# Reshaping a minibinder's interface with a Fic family toxin

The target is a putative Fic family toxin from a toxin-antitoxin system in Bacilli. Its binding site is largely helical, a hydrophobic surface bordered by positively charged side chains.

Target sequence: MFSKAAVLLINLIKKHPFHNANKRTAFLAAYIFLKLNGYSLKMENQEVVGFVVKIATYQGEFDELKEATTDVLKNNSTKIDTKK

Starting minibinder, 94 residues: SKLEELFKKMKENGAEKYADELKELFLEVKSGEFGGEKYSKKEVADGIAYVFVRMFFEDEEEFKEANKELVSYILEKLENGKYEELKEEFLNYQ

Binder helices 2 and 3 cover target I32, F33 and L36, with helix 3 also reaching L8, L12 and T25. The loop between these helices lies against target R24, L28 and Y31.

All structures and effects described here are computed predictions, untested by experiment. Each round alters the parent, the best design so far, and its substitutions carry forward only if the variant outperforms it.

## Helix 3 and the loop before it

Round 1 combines D46->Y, G47->A and E88->D, and predicted binding is greatly reduced. In the parent, D46 rests on target T25, G47 grazes the site, and E88 makes no lasting contact. The variant cannot be placed reliably on the target, so contacts do not explain the loss.

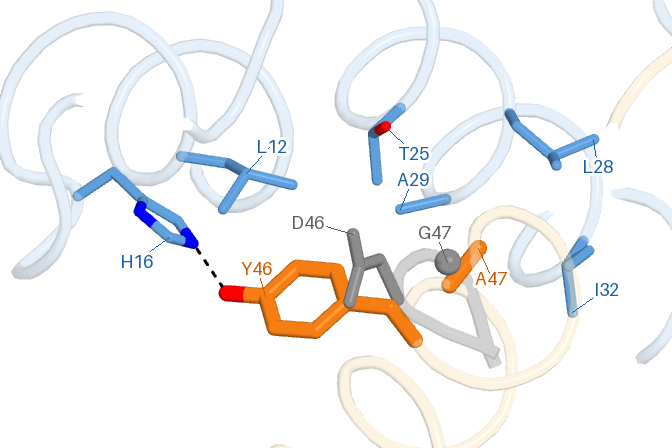
G47->A and D46->Y near target L12, T25 and A29, with old side chains gray, new ones orange and target residues blue. Each close-up shows one of several predicted models, with close polar atoms joined by dashes; the description keeps to bonds found in a majority of the models.

Round 2, L25->F with G35->E, is expected to hurt badly. Binder L25 originally sits against target I32, and the G35 backbone hydrogen-bonds to target Y31. No dependable binding mode emerges, and either position may lack room for a larger residue.

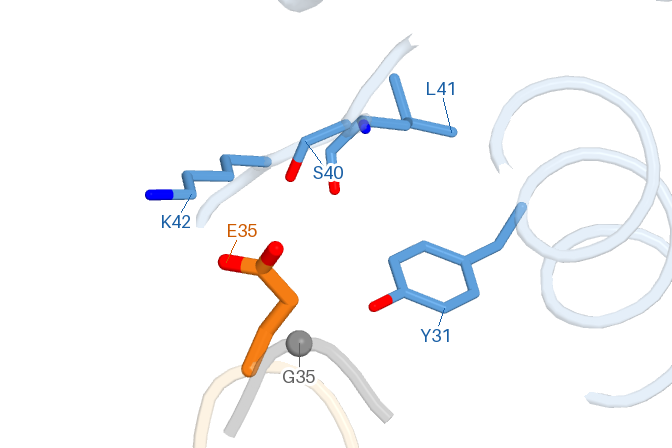
G35->E beside target Y31, S40, L41 and K42.

With G35->S and V44->L in round 3, predicted affinity is lower. Serine touches target Y31 and K42, trading the hydrogen bond to Y31 for one to the target M43 backbone, while position 44 still only brushes target L28. Elsewhere, binder Y50 loses a hydrogen bond to target L12 and binder E60 its salt bridge with target K15, suggesting that the binder shifts.

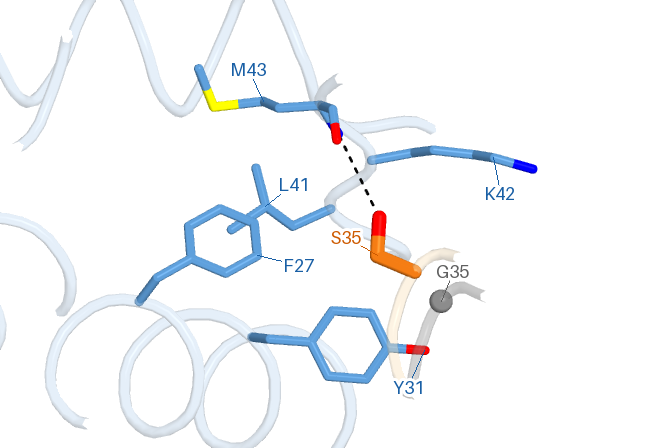
G35->S among target Y31, K42 and M43.

## The charged rim and the hydrophobic center

Round 4 introduces L22->V, E43->V and V44->E, a set predicted to be strongly deleterious. The parent's L22 meets target L36, and its E43 forms a salt bridge with target R24. The variant's placement is uncertain, but valine cannot keep that bridge, and E44 may bring charge too close to target L28.

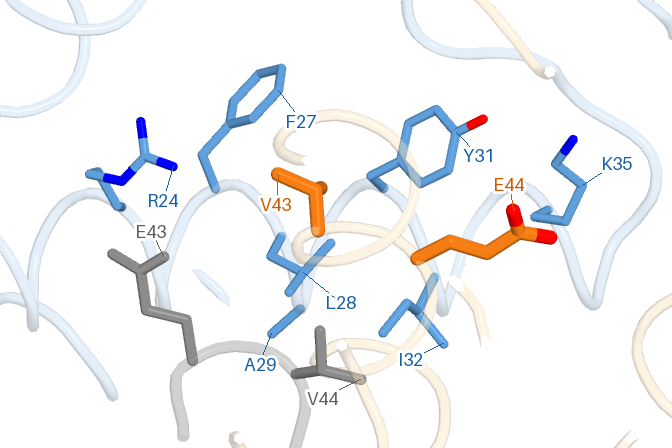
E43->V and V44->E, overlaid on the parent's pose near target R24 and L28.

In round 5, E28->A, I48->E and F52->L sharply reduce predicted binding. Alanine cannot reproduce E28's hydrogen bond to target Y31 or its salt bridge with target K35. Binder I48 and F52 lie by target I32 and L36 respectively, where charge or a smaller side chain may fit poorly. Without a reliable complex, these remain guesses.

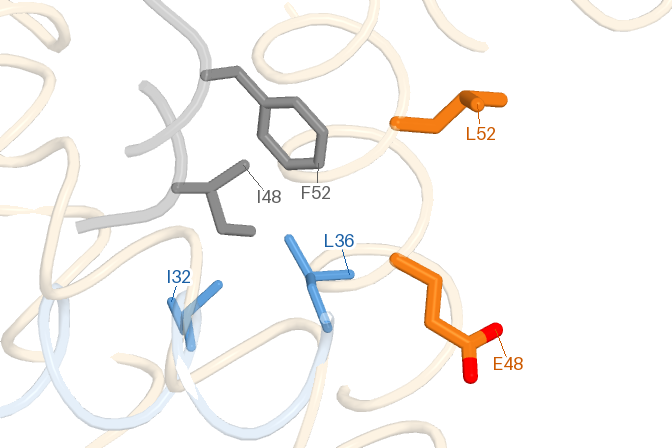
F52->L and I48->E, superimposed on the parent's pose beside target I32 and L36.

Round 6 makes F34->W, Y39->D and E43->Y, and predicted affinity is far lower. The three original side chains together cover target R24, L28 and Y31. The variant finds no convincing placement, perhaps because it gives up both the ring at 39 and the salt bridge at 43.

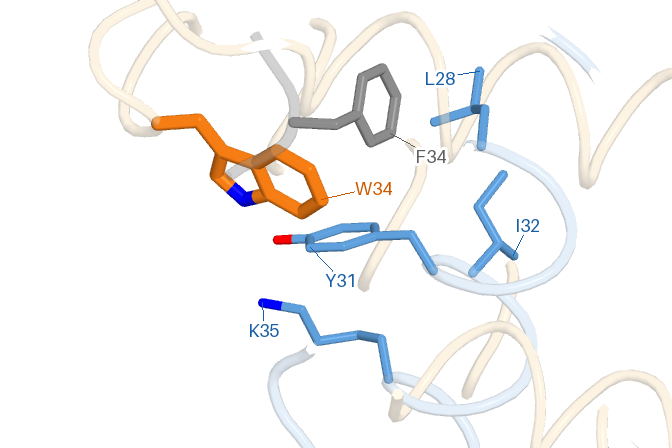
F34->W, laid onto the parent's pose near target L28 and Y31.

The round 7 pair, F34->L and E60->R, is expected to hurt severely. Leucine removes a ring from target L28 and Y31, and arginine puts a like charge where E60 pairs with target K15. Either could explain why no clear binding mode remains.

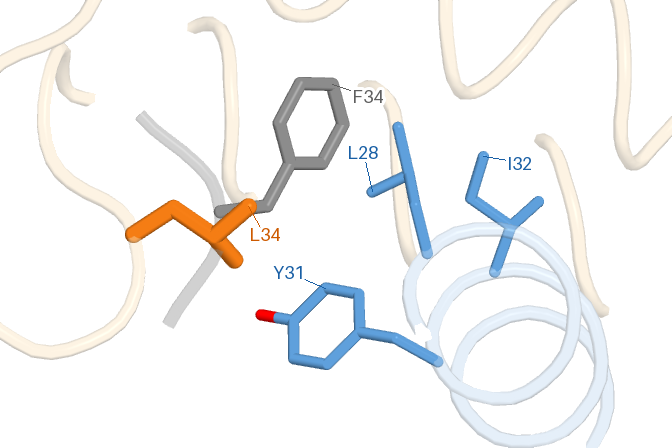
F34->L in the parent's pose, facing target L28, Y31 and I32.

For D46->L and G47->F in round 8, predicted binding is much reduced. Binder D46 lies on target T25, and G47 sits near target T25, A29 and I32. A phenyl ring plausibly overfills that gap, although the variant's own contacts are uncertain.

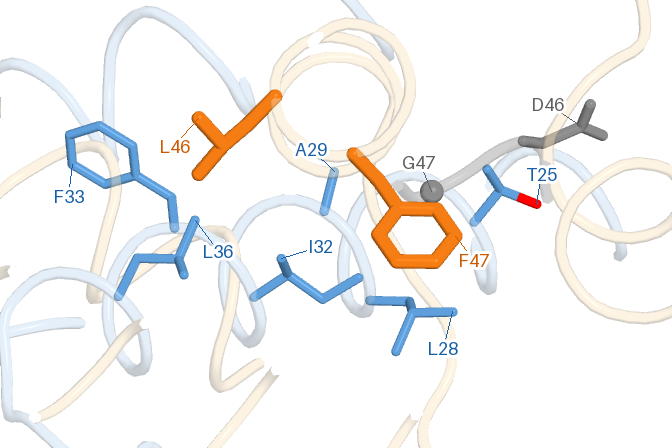
G47->F and D46->L, overlaid on the parent's pose against target T25, A29 and I32.

Round 9 pairs E21->I with L25->Y and is predicted to be deleterious. Position 21 moves from target L36 to K35, while tyrosine keeps leucine's contact with target I32. Losing an acid near a lysine may be costly, as may the extra bulk at 25.

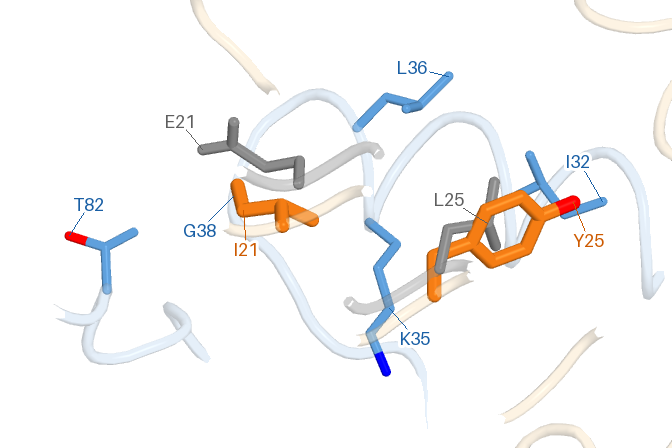
E21->I and L25->Y near target I32, K35 and L36.

## Around target R24, T25 and L28

Round 10 brings E37->M and G47->A, and predicted binding is improved. Position 37 exchanges a salt bridge with target R24 for packing against target N45 and V48. Alanine settles onto target L28 and A29, filling space that glycine leaves open. Together these gains seem to outweigh the loss of the bridge and of binder Y50's hydrogen bonds to the target backbone. This variant replaces the starting design as parent.

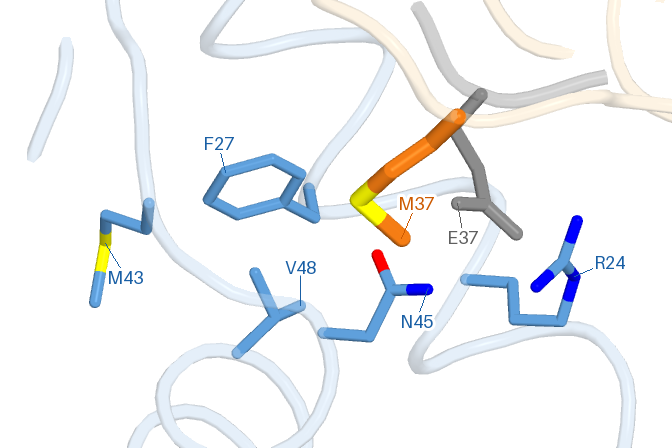
E37->M among target R24, N45 and V48.

In round 11, Y39->F, F56->Y and V71->T are expected to help, and all are kept. Phenylalanine retains tyrosine's contacts with target R24 and L28, so the hydroxyl appears dispensable. Positions 56 and 71 have no persistent target partner, while binder E43 gains a hydrogen bond to target N22. No single substitution can take the credit.

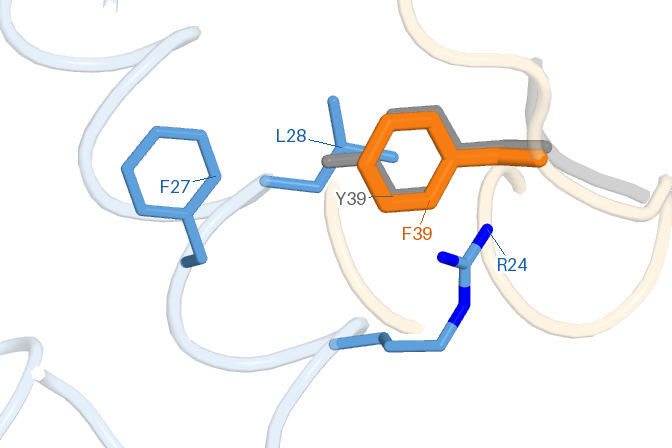
Y39->F beside target R24, F27 and L28.

With D46->Y and F63->H in round 12, predicted affinity is higher, giving a new parent. Aspartate by now only skims target T25, whereas tyrosine spans target L12 and T25, probably burying more nonpolar surface. Position 63 stays off the interface. Binder M55 adds contact with target L36, and E43's new hydrogen bond disappears.

Both D46->Y and G47->A also appear in round 1, so that loss may reflect E88->D or the different surrounding sequence. A substitution from a rejected set can deserve another try.

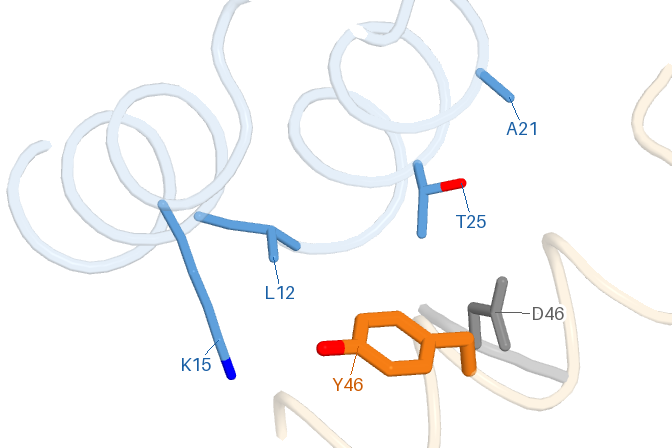
D46->Y near target L12, K15 and T25.

Round 13, with K23->R, V44->I and K64->E, is predicted to be beneficial, and all three carry forward. Isoleucine, like valine, only grazes target L28, and the other two positions make no stable contact. The contacts leave this gain unexplained.

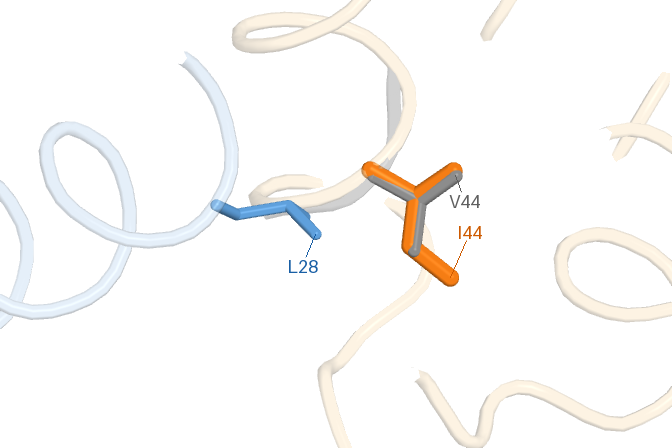
V44->I next to target L28.

## The contact faces of helices 2 and 3

Round 14 applies F34->S, Y50->F and R54->A, and predicted affinity is much lower. Serine largely lets go of target L28 and Y31. F50 still touches target L8 and L12 but loses A29 and the hydrogen bond to the L8 backbone, while A54 scarcely reaches L8, where arginine had rested. A new salt bridge from binder E24 to target K35 apparently cannot compensate.

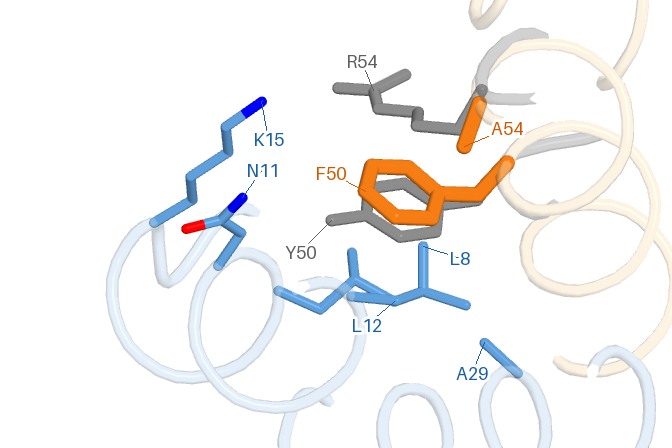
Y50->F and R54->A facing target L8, L12 and A29.

In round 15, E28->A, Y46->W and A47->E are expected to hurt greatly. Position 28 loses target Y31 and K35, and tryptophan keeps target L12 but swaps T25 for H19. Glutamate meets target T25 and L28, probably crowding a charge into the nonpolar niche that suits alanine. Binder G35 also loses its bond to target Y31.

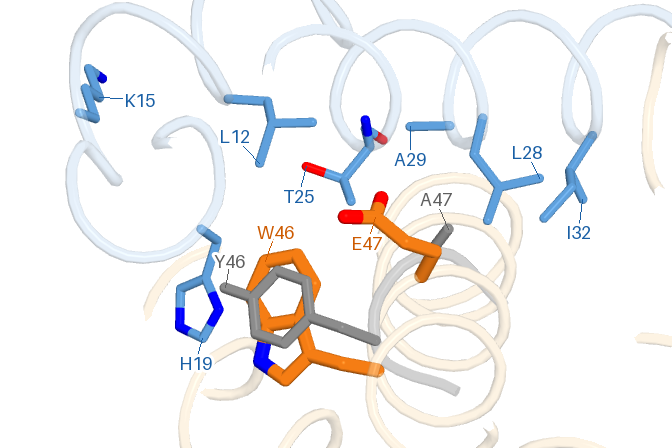
A47->E and Y46->W among target L12, H19, T25 and L28.

Round 16 combines L25->P, I44->L and M55->E and is predicted to be highly deleterious. Proline shifts position 25 from target I32 to K35 and may distort helix 2. Position 55 abandons target F33 and L36 for a salt bridge with target K4. Although L44 now presses on target L28, binder E28 and G35 both lose interactions with target Y31.

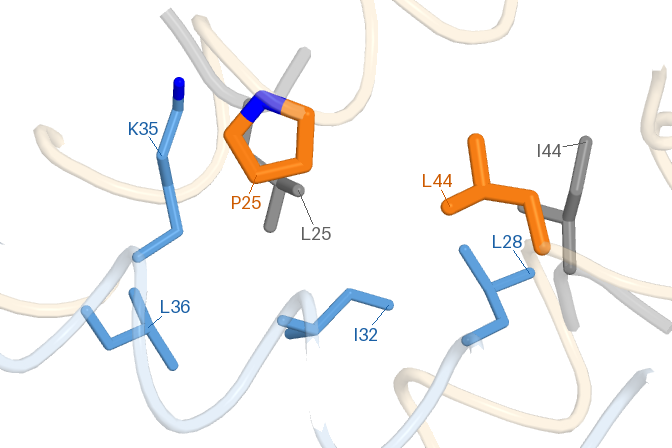
L25->P and I44->L near target L28, I32 and K35.

## The whole interface

The best design comes from round 13, with predicted binding greatly improved over the start. It carries K23->R, E37->M, Y39->F, V44->I, D46->Y, G47->A, F56->Y, F63->H, K64->E and V71->T.

Final sequence: SKLEELFKKMKENGAEKYADELRELFLEVKSGEFGGMKFSKKEIAYAIAYVFVRMYFEDEEEHEEANKELTSYILEKLENGKYEELKEEFLNYQ

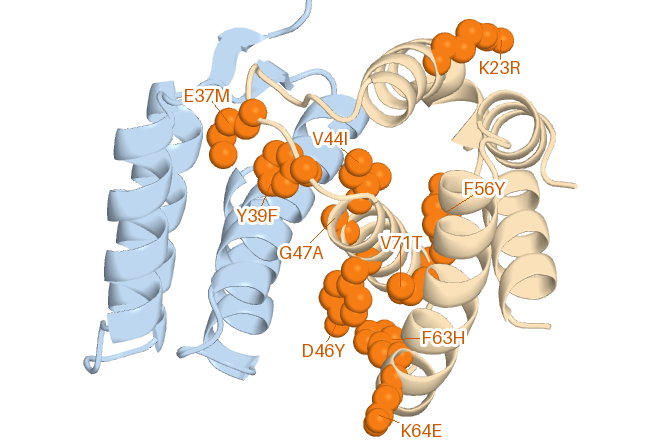
The final complex, with the target pale blue, the binder pale orange and side chains that differ from the start as orange spheres.

The predictions favor a hydrophobic center, with binder L22, L25, V51, F52 and M55 covering target I32, F33 and L36. They also favor aromatic rings at binder positions 34, 39, 46 and 50, a small alanine at 47, and a flexible methionine at 37 reaching target V48. Polar anchors complete the interface: binder E28 and the G35 backbone hold target Y31, binder E28 and E43 pair with target K35 and R24 respectively, and binder Y50 hydrogen-bonds to the target L8 backbone.

Because substitutions come in groups, individual preferences are inferred. Within that limit, the predictions argue against bulk at binder positions 25 and 47, proline in helix 2, replacing F34 or G35, removing the acids at 28 and 43, and putting charge at 44, 47, 48 or 55.